Mutating a nanobody against a phage protein

The nanobody in this study covers a largely helical surface of its target, a phage protein. Along it, an acidic side chain and the small hydroxyl groups of serine and threonine lie among hydrophobic methionine, leucine, isoleucine and alanine residues.

The target sequence is: MNSNTKQFIYDIQQRKNNYMENGLIAIQHPKKEQSEQVIQNIVEKMDMMISLVTTYMAIESESMKELKELQEEIIHAQAYIQKRKFEETQR

The starting nanobody is: QVQLQESGGGSVQAGGSLRLSCVASGSLSGIRNMDWYRQAPGKQRELVAGIFINDYLLYGDFVKGRFTISRDNAKNTVYLQMDSLKPEDTAVYYCAALKKLSPSIRVHYWGHGTQVTVSS

Here is the predicted structure of the unmutated complex.
Amino acid sequence: MNSNTKQFIYDIQQRKNNYMENGLIAIQHPKKEQSEQVIQNIVEKMDMMISLVTTYMAIESESMKELKELQEEIIHAQAYIQKRKFEETQR
Amino acid sequence: QVQLQESGGGSVQAGGSLRLSCVASGSLSGIRNMDWYRQAPGKQRELVAGIFINDYLLYGDFVKGRFTISRDNAKNTVYLQMDSLKPEDTAVYYCAALKKLSPSIRVHYWGHGTQVTVSS
Repeated sequence: MNSNTKQFIYDIQQRKNNYMENGLIAIQHPKKEQSEQVIQNIVEKMDMMISLVTTYMAIESESMKELKELQEEIIHAQAYIQKRKFEETQR
Repeated sequence: QVQLQESGGGSVQAGGSLRLSCVASGSLSGIRNMDWYRQAPGKQRELVAGIFINDYLLYGDFVKGRFTISRDNAKNTVYLQMDSLKPEDTAVYYCAALKKLSPSIRVHYWGHGTQVTVSS
């Protein structure tokens, strides 16, 4: 795997972790209306990151497995945030 | 089934400018971004620029402010303004659209490409 692809994967993982952390904080926020808007924005940002990875895969053939795994990580993180938000609204 | 048609390619002298256009038609619901890629003979295809539905812009490192991507949603058209062209920019330029089919599936549609040739 070349250094540009390693750097791309690292950068995307850092963004995913930051959005996940911010999403969990927003889920616990006492003002539900504001937390819903924040969560929706985070879900949209994660969707854009999934599209960025897909775009990068159009120029990278040797690291396709690693890029697909990265994309799956983002998809799972997005789903987890949505699940946690749903569970909180049931409380 | 997205159809993409590039235009605006041609030959220019180094330092010159070109404006590429890409018109999209067909089933456009679900498109997340439209991009320009380029491929020179014997080289890997590389991303030139991308524009996302949330207006996020992405440029390849080699662009260094020389190219600008934009769009006209009314015409389903994306543009690439290419300034300060160098011989190393000589390539076939492809338009691509990324369409989301499901939360986990995104597919690229490609145009046929337009040739850009920059003479020294």

Every structure and every effect on binding described here comes from computation, and none was measured. Residues are numbered sequentially along each chain, without an antibody numbering scheme. Each mutant is made from the best design so far, called the template, and compared with it.

What does G30N/D35E do in the binder's CDR1? This mutant is predicted to bind more tightly. D35 only grazes the target's T55, whereas glutamate, longer by a methylene group, hydrogen-bonds to that threonine and rests against it. Position 30 has no lasting contact with the target before or after. The extra reach at 35 is the likelier cause, although the pair does not separate the two mutations. Both enter the template.

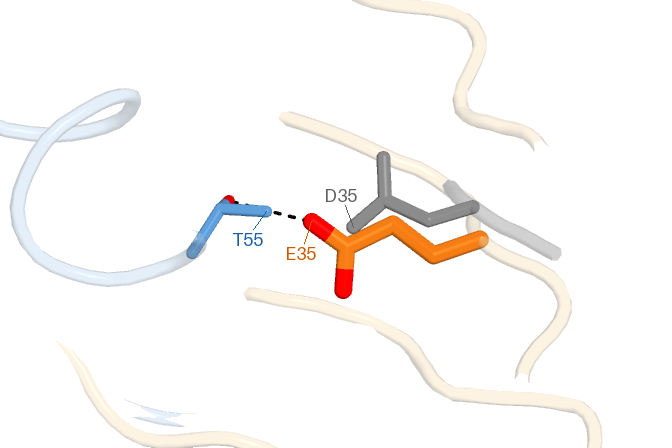
D35E is shown beside target T55, with the old side chain in gray, the new one in orange and the target in blue. Dashes in these pictures mark polar contacts in a single prediction; only those that persist from model to model count as bonds in the text.

How does R32N/N33Q, also in CDR1, fare? It brings a large predicted loss, and the template stands. Binder R32 forms a salt bridge with target D47, and binder N33 hydrogen-bonds to target T55. The mutant cannot be placed reliably on the target, so its contacts are unknown. Removing the positive charge could be responsible, as could lengthening an amide that already reaches its partner.

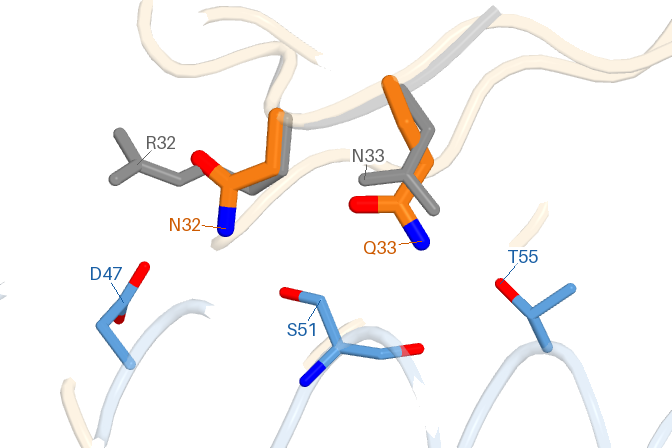
R32N/N33Q is laid onto the template's pose near target D47, S51 and T55.

What follows from N54D/L98R, in CDR2 and CDR3? The predicted effect is strongly negative, and neither mutation is kept. Binder N54 only brushes target M48, while binder L98 lies against target S51 and T54. No dependable bound structure emerges for the mutant. A long, charged arginine may fit poorly where leucine sits close to the helix, though the new charge at 54 could also contribute.

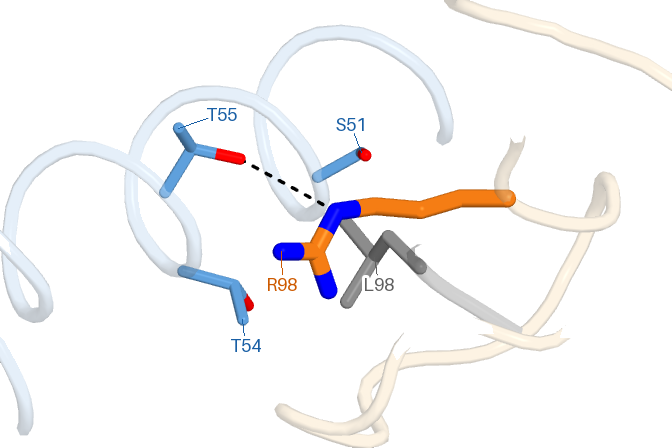
L98R is shown with target S51, T54 and T55.

What happens with I105T/R106Y in CDR3? The result is a large predicted gain. The arginine forms a salt bridge with target D47, hydrogen-bonds to S51 and leans on I50 and S51. Tyrosine holds on to D47 through a hydrogen bond and lies across I50, S51 and T54. A rigid, flat ring plausibly covers this part of the helix better than a flexible charged chain. Binder position 105 makes no persistent contact in either form, but its share is not tested separately. Both mutations are carried forward.

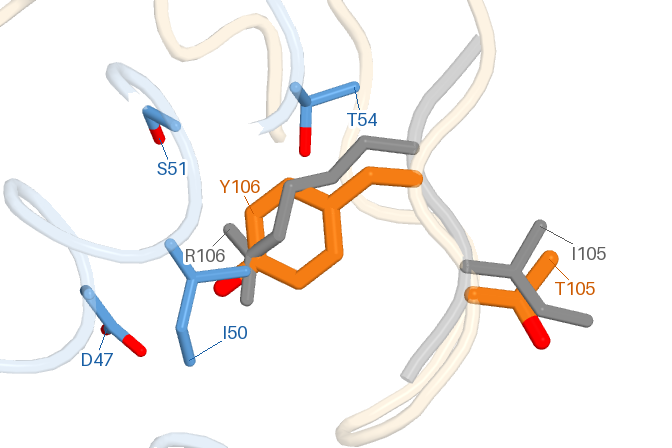
I105T/R106Y is shown with target D47, I50, S51 and T54.

How does the CDR3 pair L98F/Y106N compare? It is predicted to bind far more weakly and is set aside. In the template, L98 and Y106 both touch target S51 and T54, and the tyrosine also reaches D47 and I50. The mutant's position on the target is uncertain. Asparagine is probably too small to replace the ring, and phenylalanine may crowd the leucine's site.

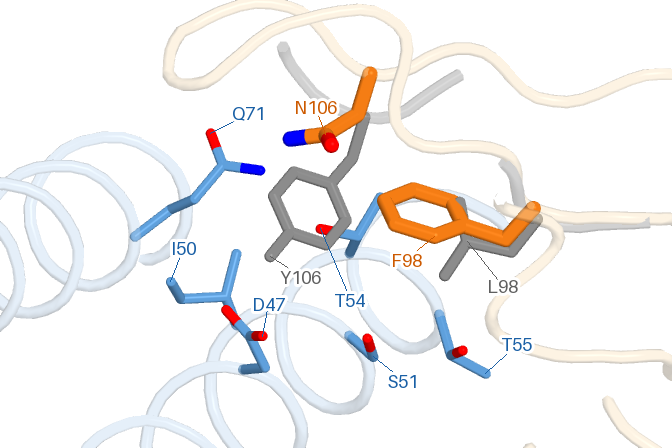
L98F/Y106N is overlaid on the template's pose with target D47, I50, S51, T54, T55 and Q71.

What comes of N33T/H108S, in CDR1 and CDR3? A large loss is predicted, so the template is unchanged. Binder N33 hydrogen-bonds to target T55, and binder H108 sits against target T54. Threonine and serine remain polar but have less reach, so they may fall short of these partners. With no trustworthy model of the complex, that remains a guess.

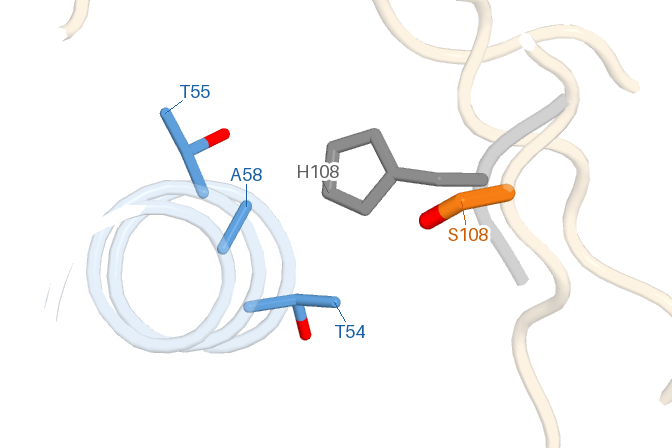
H108S is placed on the template's pose beside target T54, T55 and A58.

What does Y56S do on its own in CDR2? Predicted binding stays about the same. The tyrosine rests on target M48, while serine has no steady contact, and binder Y106 also loses its packing against target S51. The ring at 56 therefore seems dispensable, perhaps because binder F52 also covers M48. The template keeps its tyrosine.

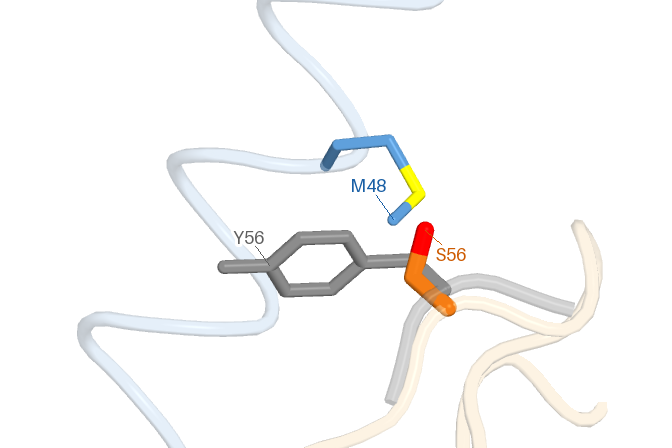
Y56S is shown next to target M48.

What is the effect of S102G/S104F in CDR3? The predicted effect is negative, and the pair is dropped. Position 102 has no stable contact either way, and both serine and phenylalanine at 104 touch target I75. Nearby, binder Y106 loses its packing on target S51 and T54. The bulky ring or the flexible glycine may shift the loop enough to unseat that tyrosine.

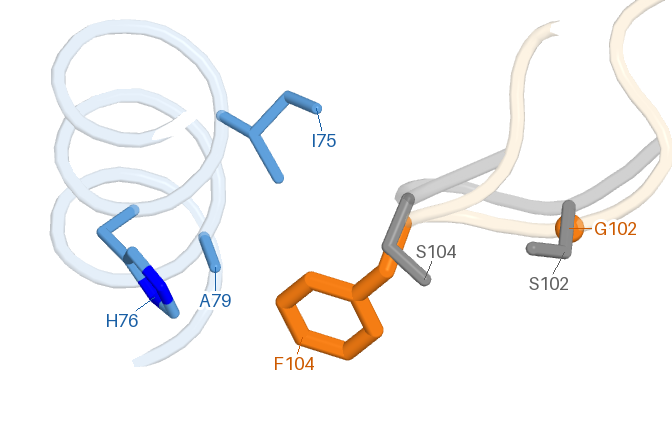
S102G/S104F is shown with target I75, H76 and A79.

How does E35V, in CDR1, turn out? This mutant is predicted to bind more weakly, so E35 stays. Valine still touches target T55, but its side chain cannot hydrogen-bond, and the bond from binder N33 to T55 disappears too. In the framework, Y37 gains packing and a backbone hydrogen bond at T55, and L47 meets the target's Y56, apparently without making up the difference. This suggests that the threonine's hydroxyl is best covered by polar partners.

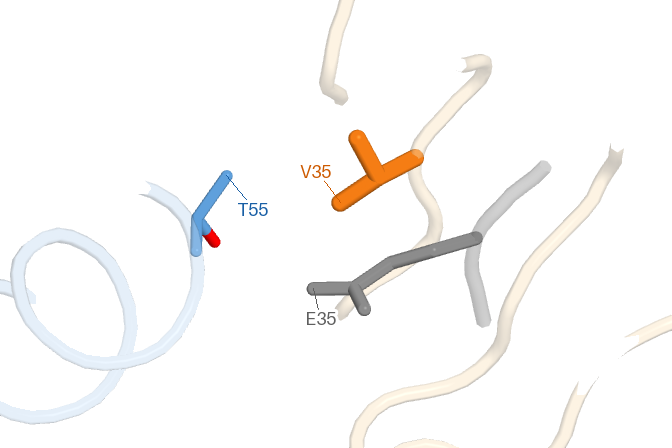
E35V is shown beside target T55.

What about Y106W in CDR3? It gives a predicted gain and joins the template. Tyrosine hydrogen-bonds to target D47 and covers I50, S51 and T54, whereas tryptophan lies against D47, I50 and S51. The gain belongs to this single mutation, despite the loss of the hydrogen bond and the T54 contact. A reasonable inference is that a broad aromatic face matters more here than a polar link to D47.

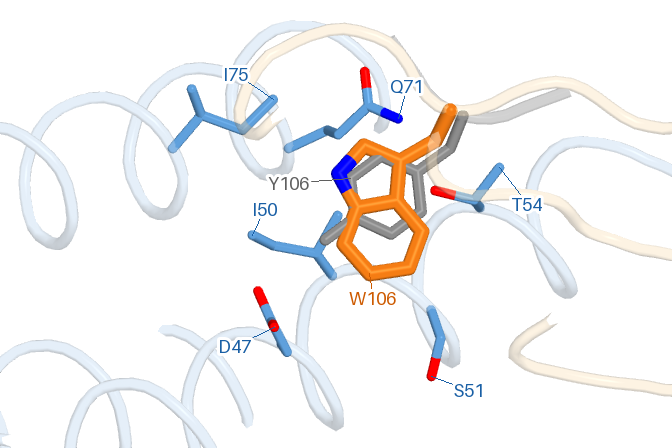
Y106W is shown among target D47, I50, S51, T54, Q71 and I75.

Where does N33Y/S104A, in CDR1 and CDR3, lead? It leads to a large predicted loss and is not retained. Binder N33 hydrogen-bonds to target T55, while binder S104 now only skims target I75. The mutant finds no convincing placement. Suspicion falls on the bulky tyrosine, since every mutant that replaces N33 fares badly, though each carries a second mutation.

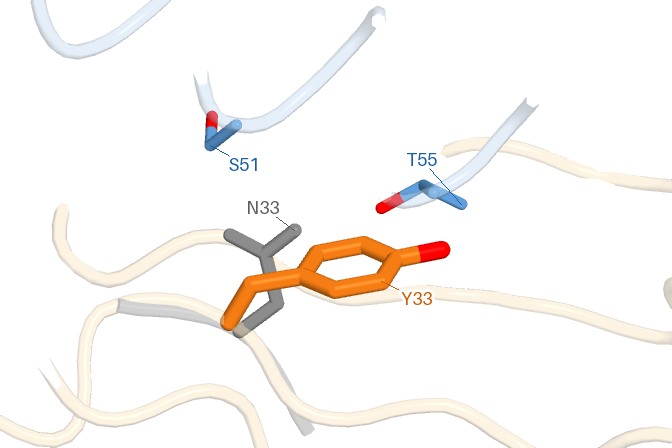
N33Y is laid onto the template's pose near target S51 and T55.

What does S29F/E35D do in CDR1? Binding is predicted to be much weaker, and the template holds. Position 29 has no lasting contact in either form. Aspartate at 35 gives up the hydrogen bond and hardly reaches target T55. Binder N54 also loses its contact with target M48, while binder R32 gains a salt bridge to target D47. S29F cannot be cleared, but the result agrees with the earlier sign that glutamate's length matters.

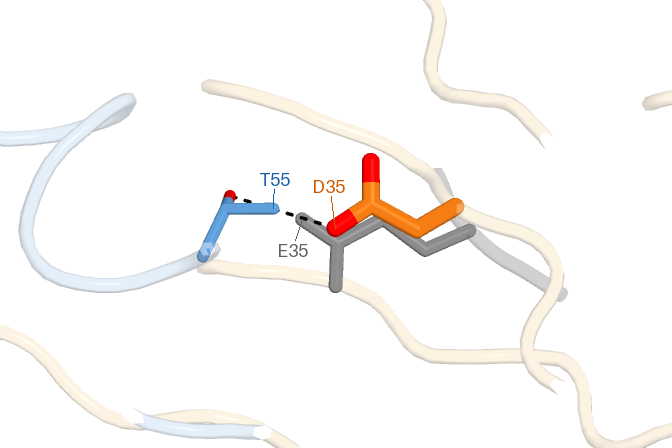
E35D is shown with target T55.

How does E35K/L58F, in CDR1 and CDR2, perform? The predicted effect is strongly negative, and both mutations are discarded. Binder E35 hydrogen-bonds to target T55, and binder L58 has only a glancing contact with target L52. The mutant's contacts cannot be modelled with confidence. Lysine reverses the charge and cannot accept a hydrogen bond as glutamate does, which makes it the likelier cause, though the larger ring at 58 may also matter.

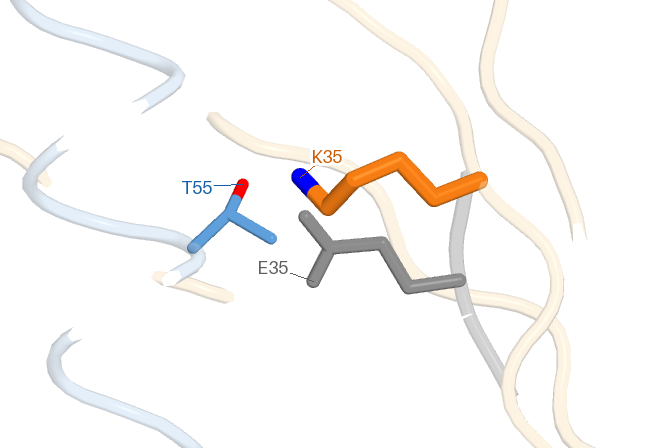
E35K is shown next to target T55.

What results from F52L in CDR2? There is essentially no predicted change, and F52 remains. The phenylalanine spans the target's M48, S51 and L52, while the smaller leucine keeps only M48. Binder N54 loses its hold on M48, but binder L58 now meets the target's L52. That substitute contact may explain why this hydrophobic patch tolerates the swap.

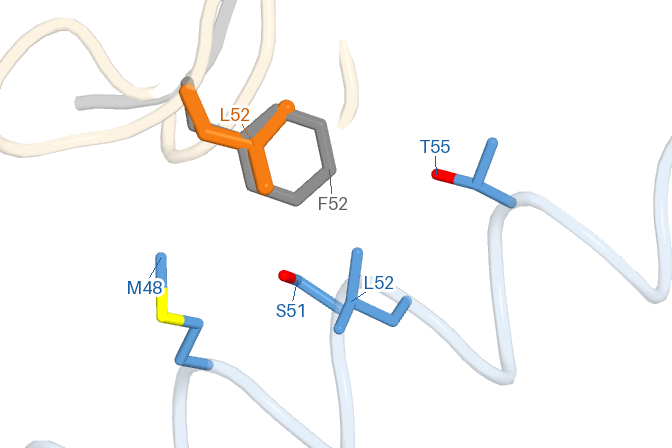
F52L is shown with target M48, S51, L52 and T55.

What is the outcome of S104H/W106G in CDR3? It is a large predicted loss, leaving the template as it is. Binder W106 covers target D47, I50 and S51, while binder S104 scarcely meets target I75. No reliable complex is obtained for the mutant. Glycine removes the whole aromatic side chain, which probably explains much of the loss, although the histidine is not tested alone.

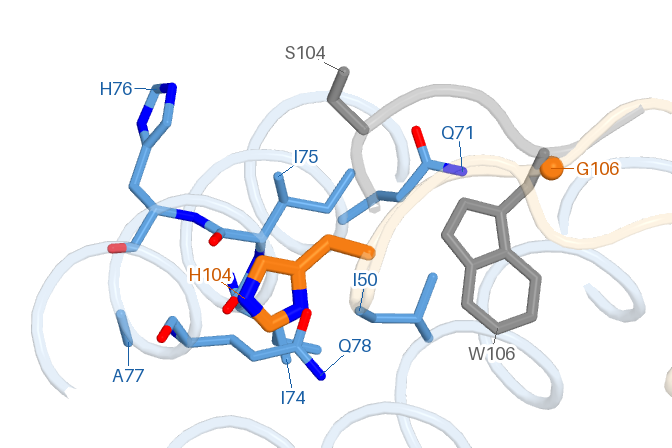
S104H/W106G is overlaid on the template's pose with target I50, Q71 and I74 through Q78.

How does P103L/S104F, in the same loop, fare? It is predicted to bind more weakly and is not adopted. Proline lightly touches target I75 and Q78, and leucine extends those faint contacts to A79 and Q82. Phenylalanine settles against target I75, H76 and A79, where serine only grazes I75. The added contacts do not explain the loss. One possibility is that the loop's shape depends on the rigid proline or the small serine.

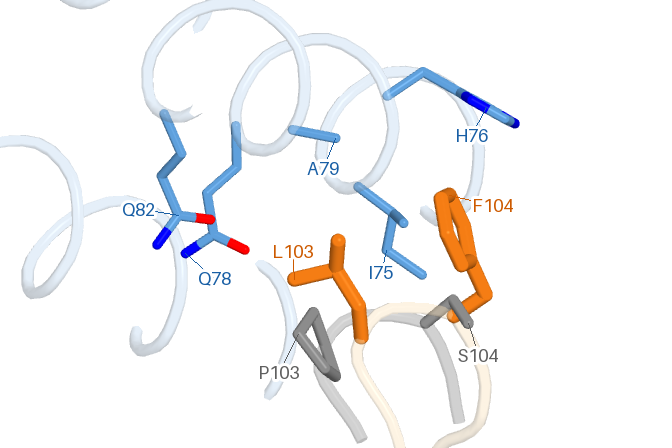
P103L/S104F is shown with target I75, H76, Q78, A79 and Q82.

The best design overall carries G30N/D35E/I105T/R106W. It is predicted to bind far more tightly than the starting nanobody, and its interface is modelled with confidence.

Its sequence is: QVQLQESGGGSVQAGGSLRLSCVASGSLSNIRNMEWYRQAPGKQRELVAGIFINDYLLYGDFVKGRFTISRDNAKNTVYLQMDSLKPEDTAVYYCAALKKLSPSTWVHYWGHGTQVTVSS

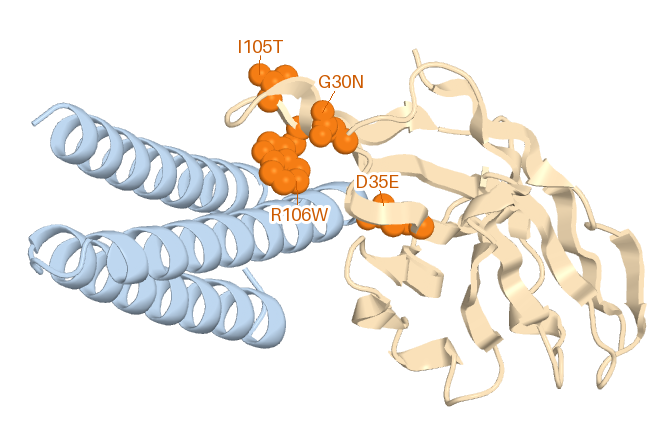
The final complex is shown with the target in pale blue, the binder in pale orange and the side chains that differ from the start as orange spheres.

The predictions favor a binder that follows the target helix from D47 to I59, with aromatic cover at one end and polar partners around T55. At binder position 106, they prefer a large ring over target D47, I50 and S51, with tryptophan ahead of tyrosine. At target T55, they favor hydrogen bonds from glutamate at binder position 35 and asparagine at 33, although the evidence for N33 comes only from paired mutations.

Around this core, the binder's L98 and H108 rest on target T54, its K100 forms a salt bridge with target D47, and its F52 and N54 cover target M48. The framework contributes too: Y37, L47 and W110 cover the patch around target A58 and I59, while Q44 and R45 hydrogen-bond to target S61 and the backbone of A58, respectively. These framework contacts are not tested by mutation. CDR2 has some latitude, accepting leucine at 52 or serine at 56.

The predictions argue against a shorter, nonpolar or positive side chain at binder position 35 and a small one at 106. On the evidence of paired mutations, they also disfavor replacing N33, putting arginine or phenylalanine at 98, shrinking H108, or adding bulk at 103 and 104 toward the target's I75.